The target is a DUF2017 family protein from Naasia.

Target sequence: MTGFARVGPVLERHFDGQERALLRRLCEELAELMESAGDPAEVVPGDRVVARLLPDPYPDDAAASTEFQGFVRSRLAEDKAGTVRALAHDLSSGDADVGVLVRLDEQRIEVWLRGLTDLRLALFERAEEEWDRSQRRSLEQLLDWLGWLLSDLLDQLDG

Starting binder sequence: PRTEEEKEELRKILEEIHRIIFKAVAKALLELYKQGEISEDELFQGISKITNELNMIIEEIVNQ

Predicted complex (target, then binder):
């Protein structure tokens, strides 16, 4: 597997059509979940991914929890949805070929670090919930691939 | 290098520690906001930052 390479001030990596489609789909699914979780008109009861990405510091105090979430929940959810949608957009360049060359400057690197981290946390929670061994193994393979990608990106920043 | 079982156990330990840290920081930020020491935007930016930093640290340590 070929990682990111530094080219002047940016990091570059080619994503083939399968990698591109998979990562975009994961980003879009998480963005939709965050948008739903941040919408007060939509109830998202007990979702483990939502609880992990939109944490509540008052789990045993409903009044404090309601107050805290009133200040933070919608805005944090929008921020997280925006991050993974920006990541997906980086995979949506106008090139006509099957894959895409992703180029990340310093600000885009931060988007990718946050987005990949949140995607891994979401997949971890979904894998823990999954009772079907075949589907659980598939989720774990996605976790491993995203973990490799995240680790590769971090290694380029260290030197 | 860690086995997958060791990584899962380490993740659970780190997640509990980070929940404790998150609770303390989030409560402190809300108190500062209620006292007028920080704005609503500063409260949000602080919560967003600590959430992202704690999550990234867990993934960095576990993924090694």
């Amino acid at each position: 597997m070929t990682g990111f390479a530094r080219v002047g001030p940016v990091l570059e990596r080619h994503f083939d059509g399968q990698e591109r489609a998979l990562l975009r789909r994961l980003c879009e699914e998480l963005a939709e979940l965050m948008e739903s979780a941040g919408d007060p008109a939509e109830v998202v009861p007990g979702d483990r991914v939502v609880a992990r990405l939109l944490p509540d510091p008052y789990p045993d105090d409903a009044a404090a929890s309601t107050e805290f979430q009133g200040f933070v929940r919608s805005r944090l959810a929008e921020d997280k949805a925006g991050t993974v949608r920006a990541l997906a957009h980086d995979l949506s360049s106008g090139d006509a070929d099957v894959g895409v060359l992703v180029r990340l400057d310093e600000q885009r690197i931060e988007v990718w670090l946050r987005g990949l981290t949140d995607l891994r946390l979401a997949l971890f929670e979904r894998a823990e919930e999954e009772w079907d061994r075949s589907q659980r193994r598939s989720l774990e393979q996605l976790l491993d691939w995203l973990g490799w990608l995240l680790s590769d990106l971090l290694d380029q920043l260290d030197g | 290098p860690r086995t997958e079982e060791e990584k899962e156990e380490l993740r659970k330990i780190l997640e509990e520690i980070h929940r404790i840290i998150f609770k303390a920081v989030a409560k402190a930020l809300l108190e500062l906001y209620k006292q007028g020491e920080i704005s609503e935007d500063e409260l949000f930016q602080g919560i967003s930052k600590i959430t992202n930093e704690l999550n990234m640290i867990i993934e960095e340590i576990v993924n090694q």

All structures and binding outcomes here are computed predictions, and none has been measured in an experiment.

The first step changes the binder's phenylalanine 22 to aspartate and phenylalanine 44 to leucine, and predicted affinity falls sharply. In the starting design, Phe22 on the binder's first helix rests against the target's loop at Pro55 and Pro57, while Phe44 on the second helix lies against the target's Arg75, Leu76 and Asp79. The variant has no reliable placement. A charge beside the prolines and a smaller side chain at 44 could each be costly.

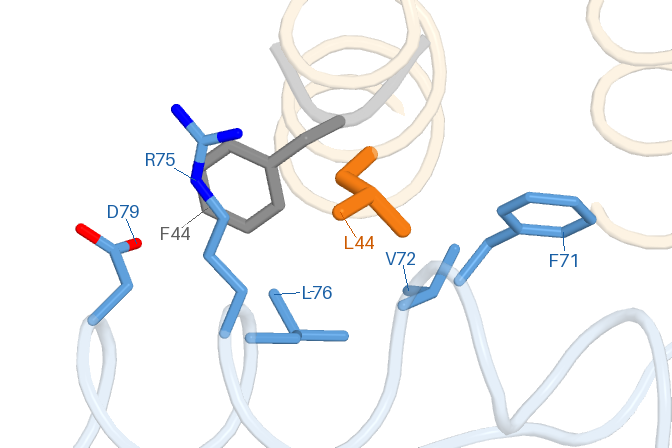
Phenylalanine 44 to leucine near the target's Arg75, Leu76 and Asp79, designs superimposed, with the old side chain gray, the new one orange and target residues blue. Here and below, any dashes link polar atoms that lie close in one sampled model; only those that persist from model to model count as bonds in the text.

Changing phenylalanine 22 to valine, lysine 34 to threonine and glutamate 40 to tryptophan is predicted to make binding much weaker. Valine is nonpolar but may be too short to replace the ring, and threonine cannot reproduce Lys34's salt bridge with the target's Glu67. The binder's Glu40 only grazed the target. With no dependable pose, these explanations remain guesses.

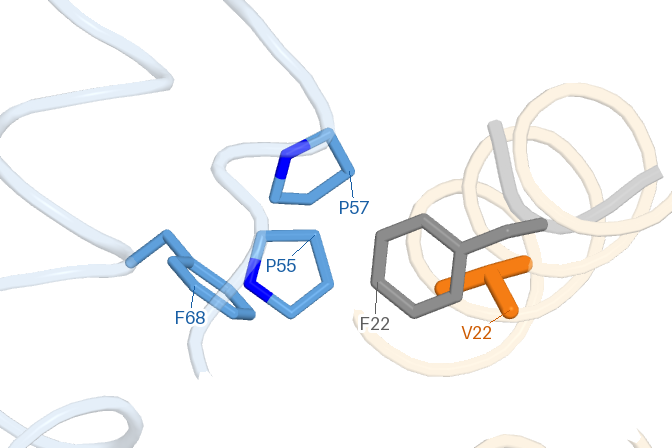
Phenylalanine 22 to valine, with the target's Pro55, Pro57 and Phe68.

With isoleucine 47 to leucine and asparagine 63 to serine, predicted affinity is lower. The binder's Ile47 sat against the target's Phe68 and Val72, and its Asn63 hydrogen-bonded to the backbone of the target's Gly147. Leucine's different branching or serine's shorter reach might be responsible, but the variant's position is too uncertain to tell.

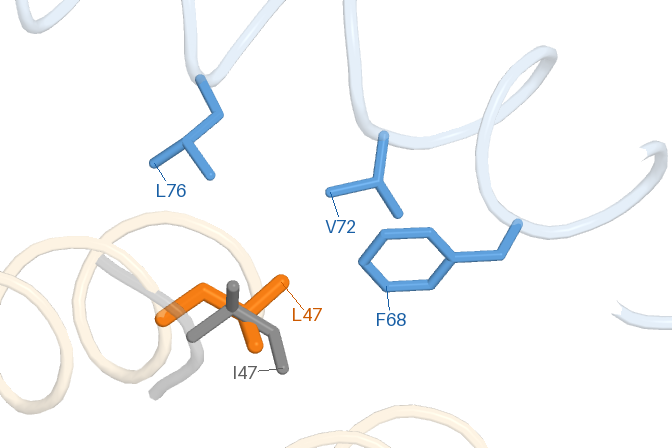
Isoleucine 47 to leucine, with the target's Phe68, Val72 and Leu76.

The next step changes aspartate 41 to tyrosine, methionine 56 to tyrosine and glutamate 60 to tyrosine, which is expected to hurt badly. On the target, Asp41 paired with Arg75, Met56 lay against Leu113, Arg114 and Thr117, and Glu60 touched Leu154. No convincing complex emerges, perhaps because a charge pair is gone and the rigid rings fit poorly.

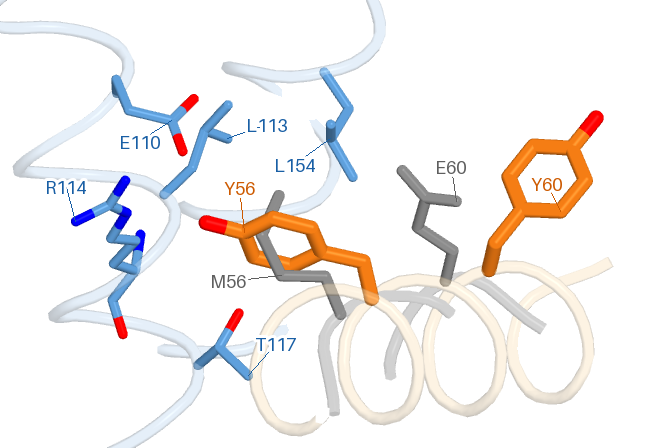
Methionine 56 to tyrosine and glutamate 60 to tyrosine near the target's Leu113, Thr117 and Leu154, designs superimposed.

A single mutation, threonine 51 to aspartate, raises predicted affinity greatly. The binder's Thr51 simply touched the target's Pro55, whereas Asp51 forms a salt bridge with the target's Lys80. That lysine gives up its hydrogen bond to the binder's Asn52, and the binder's Phe22 gains contact with the target's Phe68. A negatively charged partner probably suits the lysine better than a neutral amide. Starting from here, Asp51 is part of the best design so far.

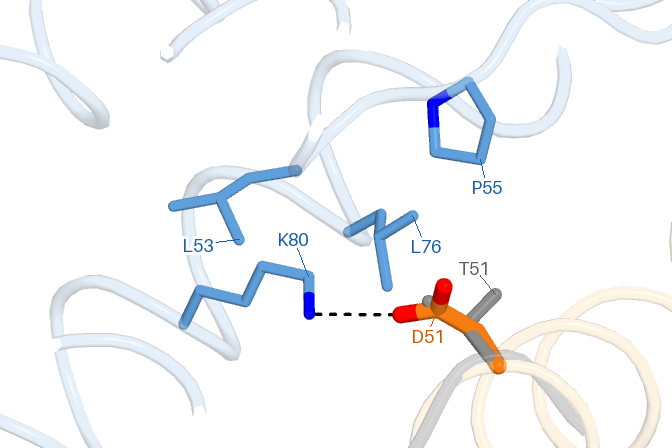
Threonine 51 to aspartate, with the target's Pro55 and Lys80.

Combining lysine 34 to glutamine, asparagine 52 to aspartate and glutamate 59 to proline makes predicted affinity far lower. The variant cannot be placed with confidence. It lacks the charges that paired with the target's Glu67 and Arg120, and proline, having no backbone amide hydrogen, may disrupt the binder's second helix. The effect of Asp52, where asparagine touched the target's Arg114, cannot be separated out.

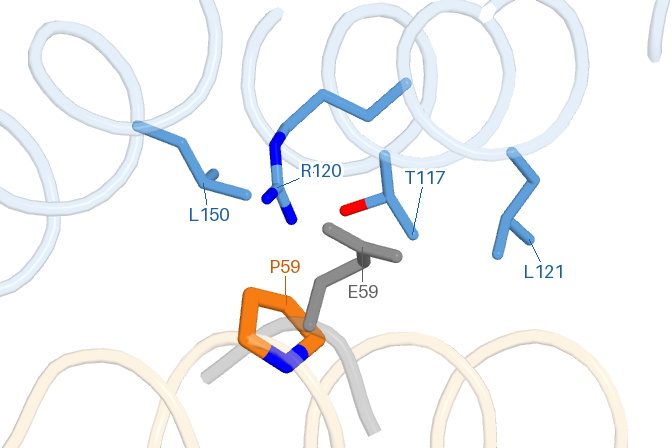
Glutamate 59 to proline, with the target's Thr117, Arg120 and Leu121.

A variant with glutamate 15 to tryptophan, aspartate 41 to tyrosine and methionine 56 to glutamine is predicted to bind far more weakly. It loses the salt bridges from Glu15 and Asp41 to the target's Arg52 and Arg75, and docks differently. The binder's Gln56, for example, meets the target's Tyr58 and Val72, where methionine met Leu113 and Thr117. Such new contacts reflect a relocated binder and say little about the original fit.

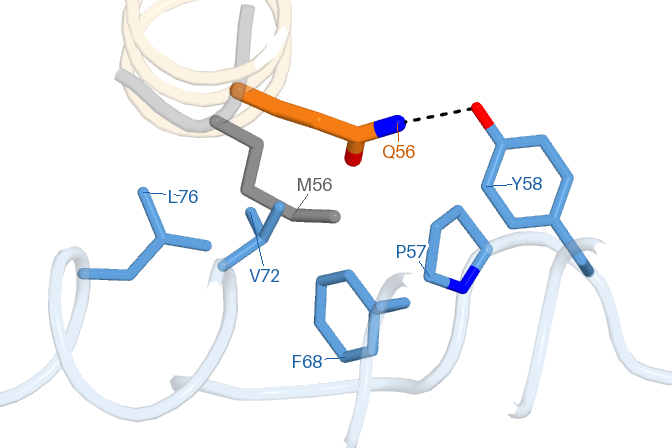
Methionine 56 to glutamine near the target's Tyr58 and Val72, designs superimposed.

Arginine 11 to tyrosine, leucine 30 to isoleucine and isoleucine 47 to valine together leave predicted affinity about the same. The binder's Tyr11 keeps contact with the target's Phe124, removes a positive charge near its Arg120, and hydrogen-bonds to its Arg52 and Glu125. Ile30 trades the target's Phe71 for Phe68, while Val47 keeps isoleucine's partners. The extra hydrogen bonds bring no net gain, and the mutations are not kept.

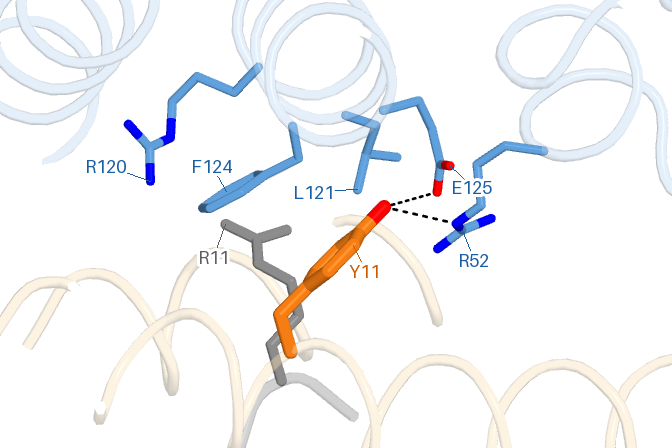
Arginine 11 to tyrosine, with the target's Arg52, Phe124 and Glu125.

Predicted affinity falls with glutamate 59 to aspartate and asparagine 63 to arginine. The shorter Asp59 still pairs with the target's Arg120 but no longer reaches its Thr117 or Leu121. The binder's Arg63 gains a hydrogen bond to the target's Ser151, yet loses the one to Gly147 and brings positive charge close to Arg120. Repulsion and reduced packing may both contribute.

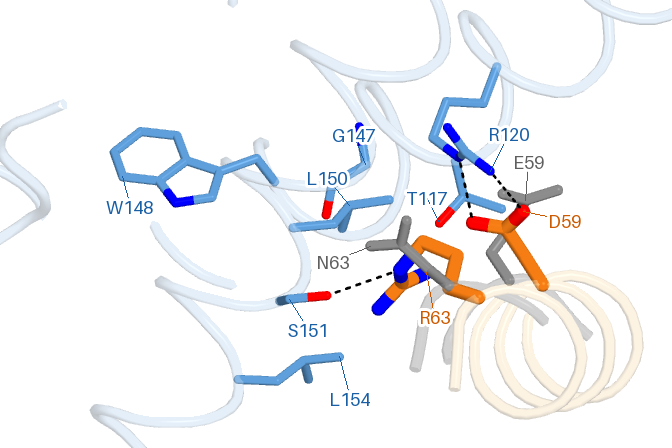
Asparagine 63 to arginine and glutamate 59 to aspartate, with the target's Arg120, Gly147 and Ser151.

Changing histidine 18 to tyrosine and methionine 56 to lysine has no clear effect on predicted affinity. Tyr18 lies against the target's Arg52, which histidine only brushed. Lys56 exchanges contact with the target's Leu113 for a salt bridge with its Glu110, possibly an even trade. Neither mutation is carried forward.

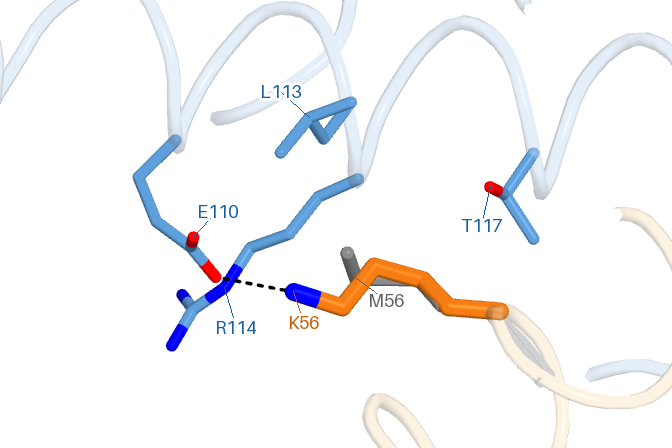
Methionine 56 to lysine, with the target's Glu110, Leu113 and Thr117.

Glutamate 40 to glutamine and glutamate 59 to glutamine are together expected to hurt. Glu40 touched the target's Phe71 and Glu59 paired with its Arg120, but the binder now adopts another pose, with Gln40 at Arg120 and Gln59 at Arg75. Removing negative charge may make the original orientation less favorable against this arginine-rich surface.

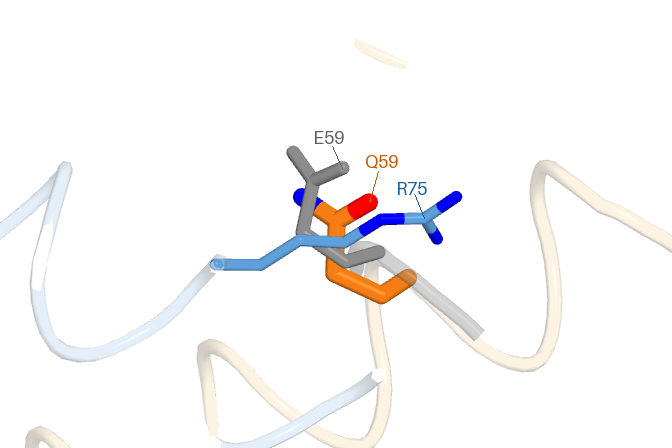
Glutamate 59 to glutamine near the target's Arg75, designs superimposed.

With lysine 23 to serine and leucine 30 to methionine, the binder is predicted to bind more tightly. Lys23 only leaned on the target's Pro57, while Ser23 also hydrogen-bonds to its backbone. Met30 leaves the target's Tyr58 and stretches across Glu67, Phe68 and Phe71, where a flexible nonpolar chain plausibly fits the aromatic rings well. Either mutation could explain the gain, and both join the best design so far.

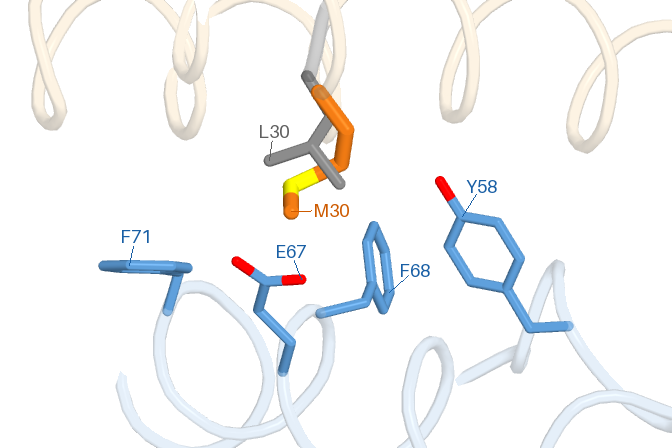
Leucine 30 to methionine, with the target's Tyr58, Glu67, Phe68 and Phe71.

Next come arginine 11 to glutamine, asparagine 52 to aspartate and asparagine 63 to leucine, and predicted affinity rises. Gln11 stays on the target's Phe124 without placing positive charge near its Arg120. Asp52 turns a simple contact with the target's Arg114 into a salt bridge, and Leu63 adds nonpolar packing on its Leu150 alongside Gly147. All three are kept. Asp52 also appeared with Pro59 in a poorly scoring variant, a reminder that a combination's outcome need not reflect each member.

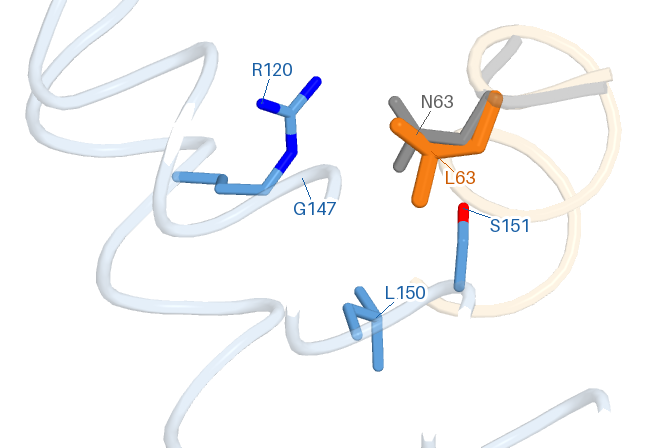
Asparagine 63 to leucine, with the target's Arg120, Gly147 and Leu150.

Arginine 19 to tyrosine, lysine 27 to arginine and glutamate 59 to glutamine leave predicted affinity essentially unchanged. Tyr19 and Arg27 add hydrogen bonds to the target's backbone at Asp56 and Pro57, but the binder's Ser23 loses its own bond there and Phe22 loses some packing. Gln59 replaces the salt bridge to the target's Arg120 with a hydrogen bond, so that charge seems dispensable in this setting. The variant is set aside.

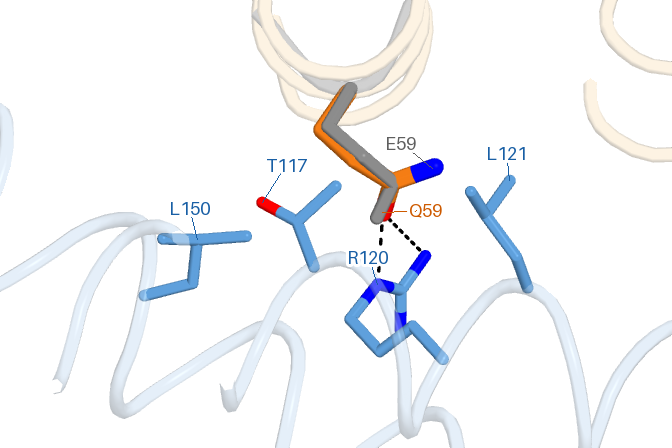
Glutamate 59 to glutamine, with the target's Thr117, Arg120 and Leu150.

On its own, serine 48 to alanine is expected to make little difference. The binder's Ser48 by now only skims the target's Leu76 and Asp79, and alanine only skims Leu76. The hydroxyl apparently contributes little, and serine stays.

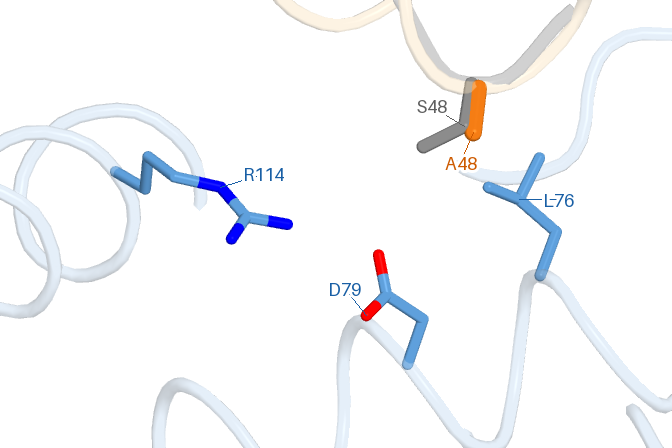
Serine 48 to alanine, with the target's Leu76 and Asp79.

When arginine 19 to tyrosine and lysine 27 to arginine are joined by methionine 56 to leucine, predicted affinity holds steady. The first two again bond to the target's loop backbone while the binder's Ser23 lets go, suggesting that loop contacts are being traded. Leu56 hardly reaches the target, whereas methionine lay against its Leu113 and Thr117. None is retained.

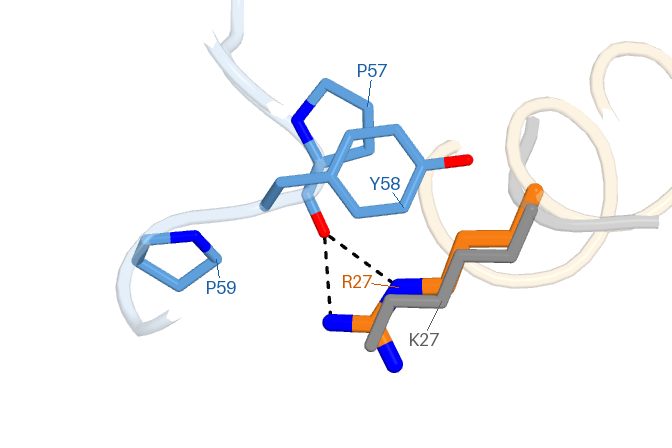
Lysine 27 to arginine, with the target's Pro57 and Tyr58.

Predicted affinity is higher after glutamate 15 to asparagine, tyrosine 33 to phenylalanine and glutamate 60 to lysine. Glu15 paired with the target's Arg52 but sat near its negative Glu125. Neutral Asn15 hydrogen-bonds to Arg52 without that repulsion, and the binder's His18 now bonds to Arg52 too. Phe33 and Lys60 keep their predecessors' contacts with the target's Phe71 and Leu154. Relief of repulsion is a plausible cause, though not isolated, and this becomes the best design so far.

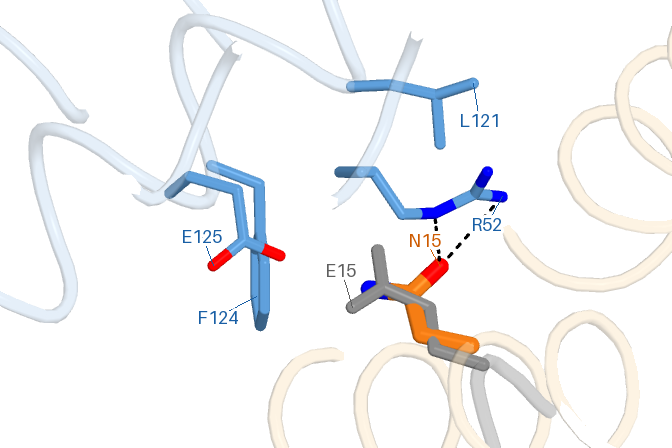
Glutamate 15 to asparagine, with the target's Arg52 and Glu125.

Glutamine 11 to phenylalanine, phenylalanine 33 to leucine and methionine 56 to aspartate produce no real change in predicted affinity. Phe11 adds the target's Leu121 to its contact with Phe124, and Leu33 still meets the target's Phe71. Asp56 has no lasting contact where methionine touched the target's Leu113 and Arg114. Gains and losses may cancel, and the mutations are dropped.

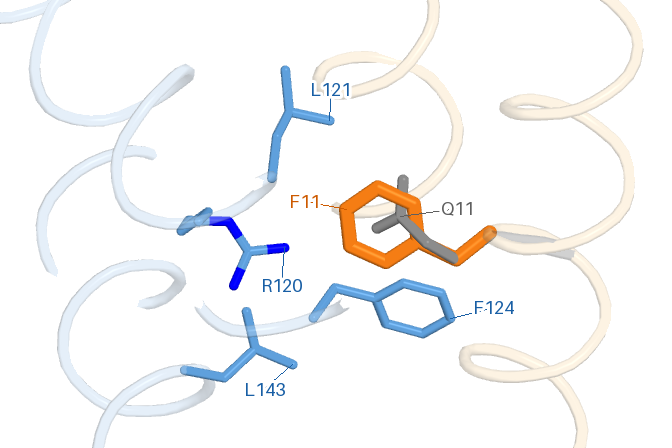
Glutamine 11 to phenylalanine, with the target's Leu121 and Phe124.

The best design overall is therefore the one carrying Gln11, Asn15, Ser23, Met30, Phe33, Asp51, Asp52, Lys60 and Leu63. It is predicted to bind far more tightly than the starting binder, with a confidently modelled interface.

Final binder sequence: PRTEEEKEELQKILNEIHRIIFSAVAKALMELFKQGEISEDELFQGISKIDDELNMIIEKIVLQ

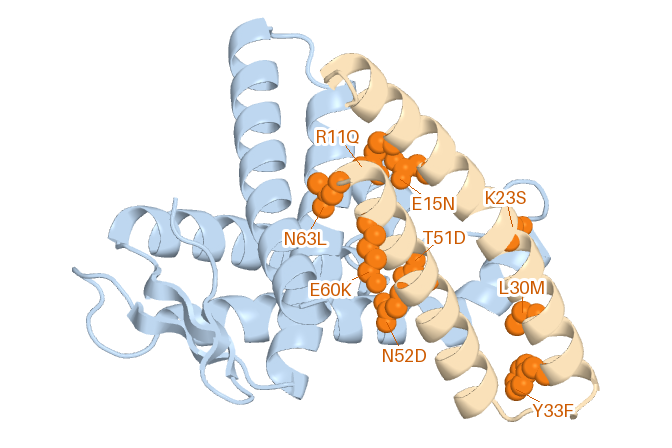
The whole final complex, with the target pale blue, the binder pale orange and side chains that differ from the start as orange spheres.

The predictions favor a binder that answers the target's positive charges with acidic side chains. The clearest case is binder Asp51 facing the target's Lys80, the only gain traced to one mutation. Binder Asp41, Asp52 and Glu59 likewise pair with the target's Arg75, Arg114 and Arg120, while Lys34 meets its Glu67. At the target's Arg52, which has Glu125 nearby, a neutral hydrogen-bonding partner such as binder Asn15 appears suitable.

They also favor nonpolar cover for the target's Pro55, Pro57, Phe68, Phe71, Val72 and Leu76, supplied by binder Phe22, Ala26, Met30, Phe33, Phe44 and Ile47. A small hydrogen-bond donor at binder position 23 suits the target's loop backbone, and leucine at 63 suits its Gly147 and Leu150. Binder positions 11, 48 and 56 seem more forgiving, although tyrosine and glutamine at 56 appear only in much poorer variants.

On the less certain evidence of combined mutations, the predictions argue against replacing the binder's Phe22, Phe44, Lys34 or Asp41, putting proline within its second helix, or adding positive charge beside the target's Arg120.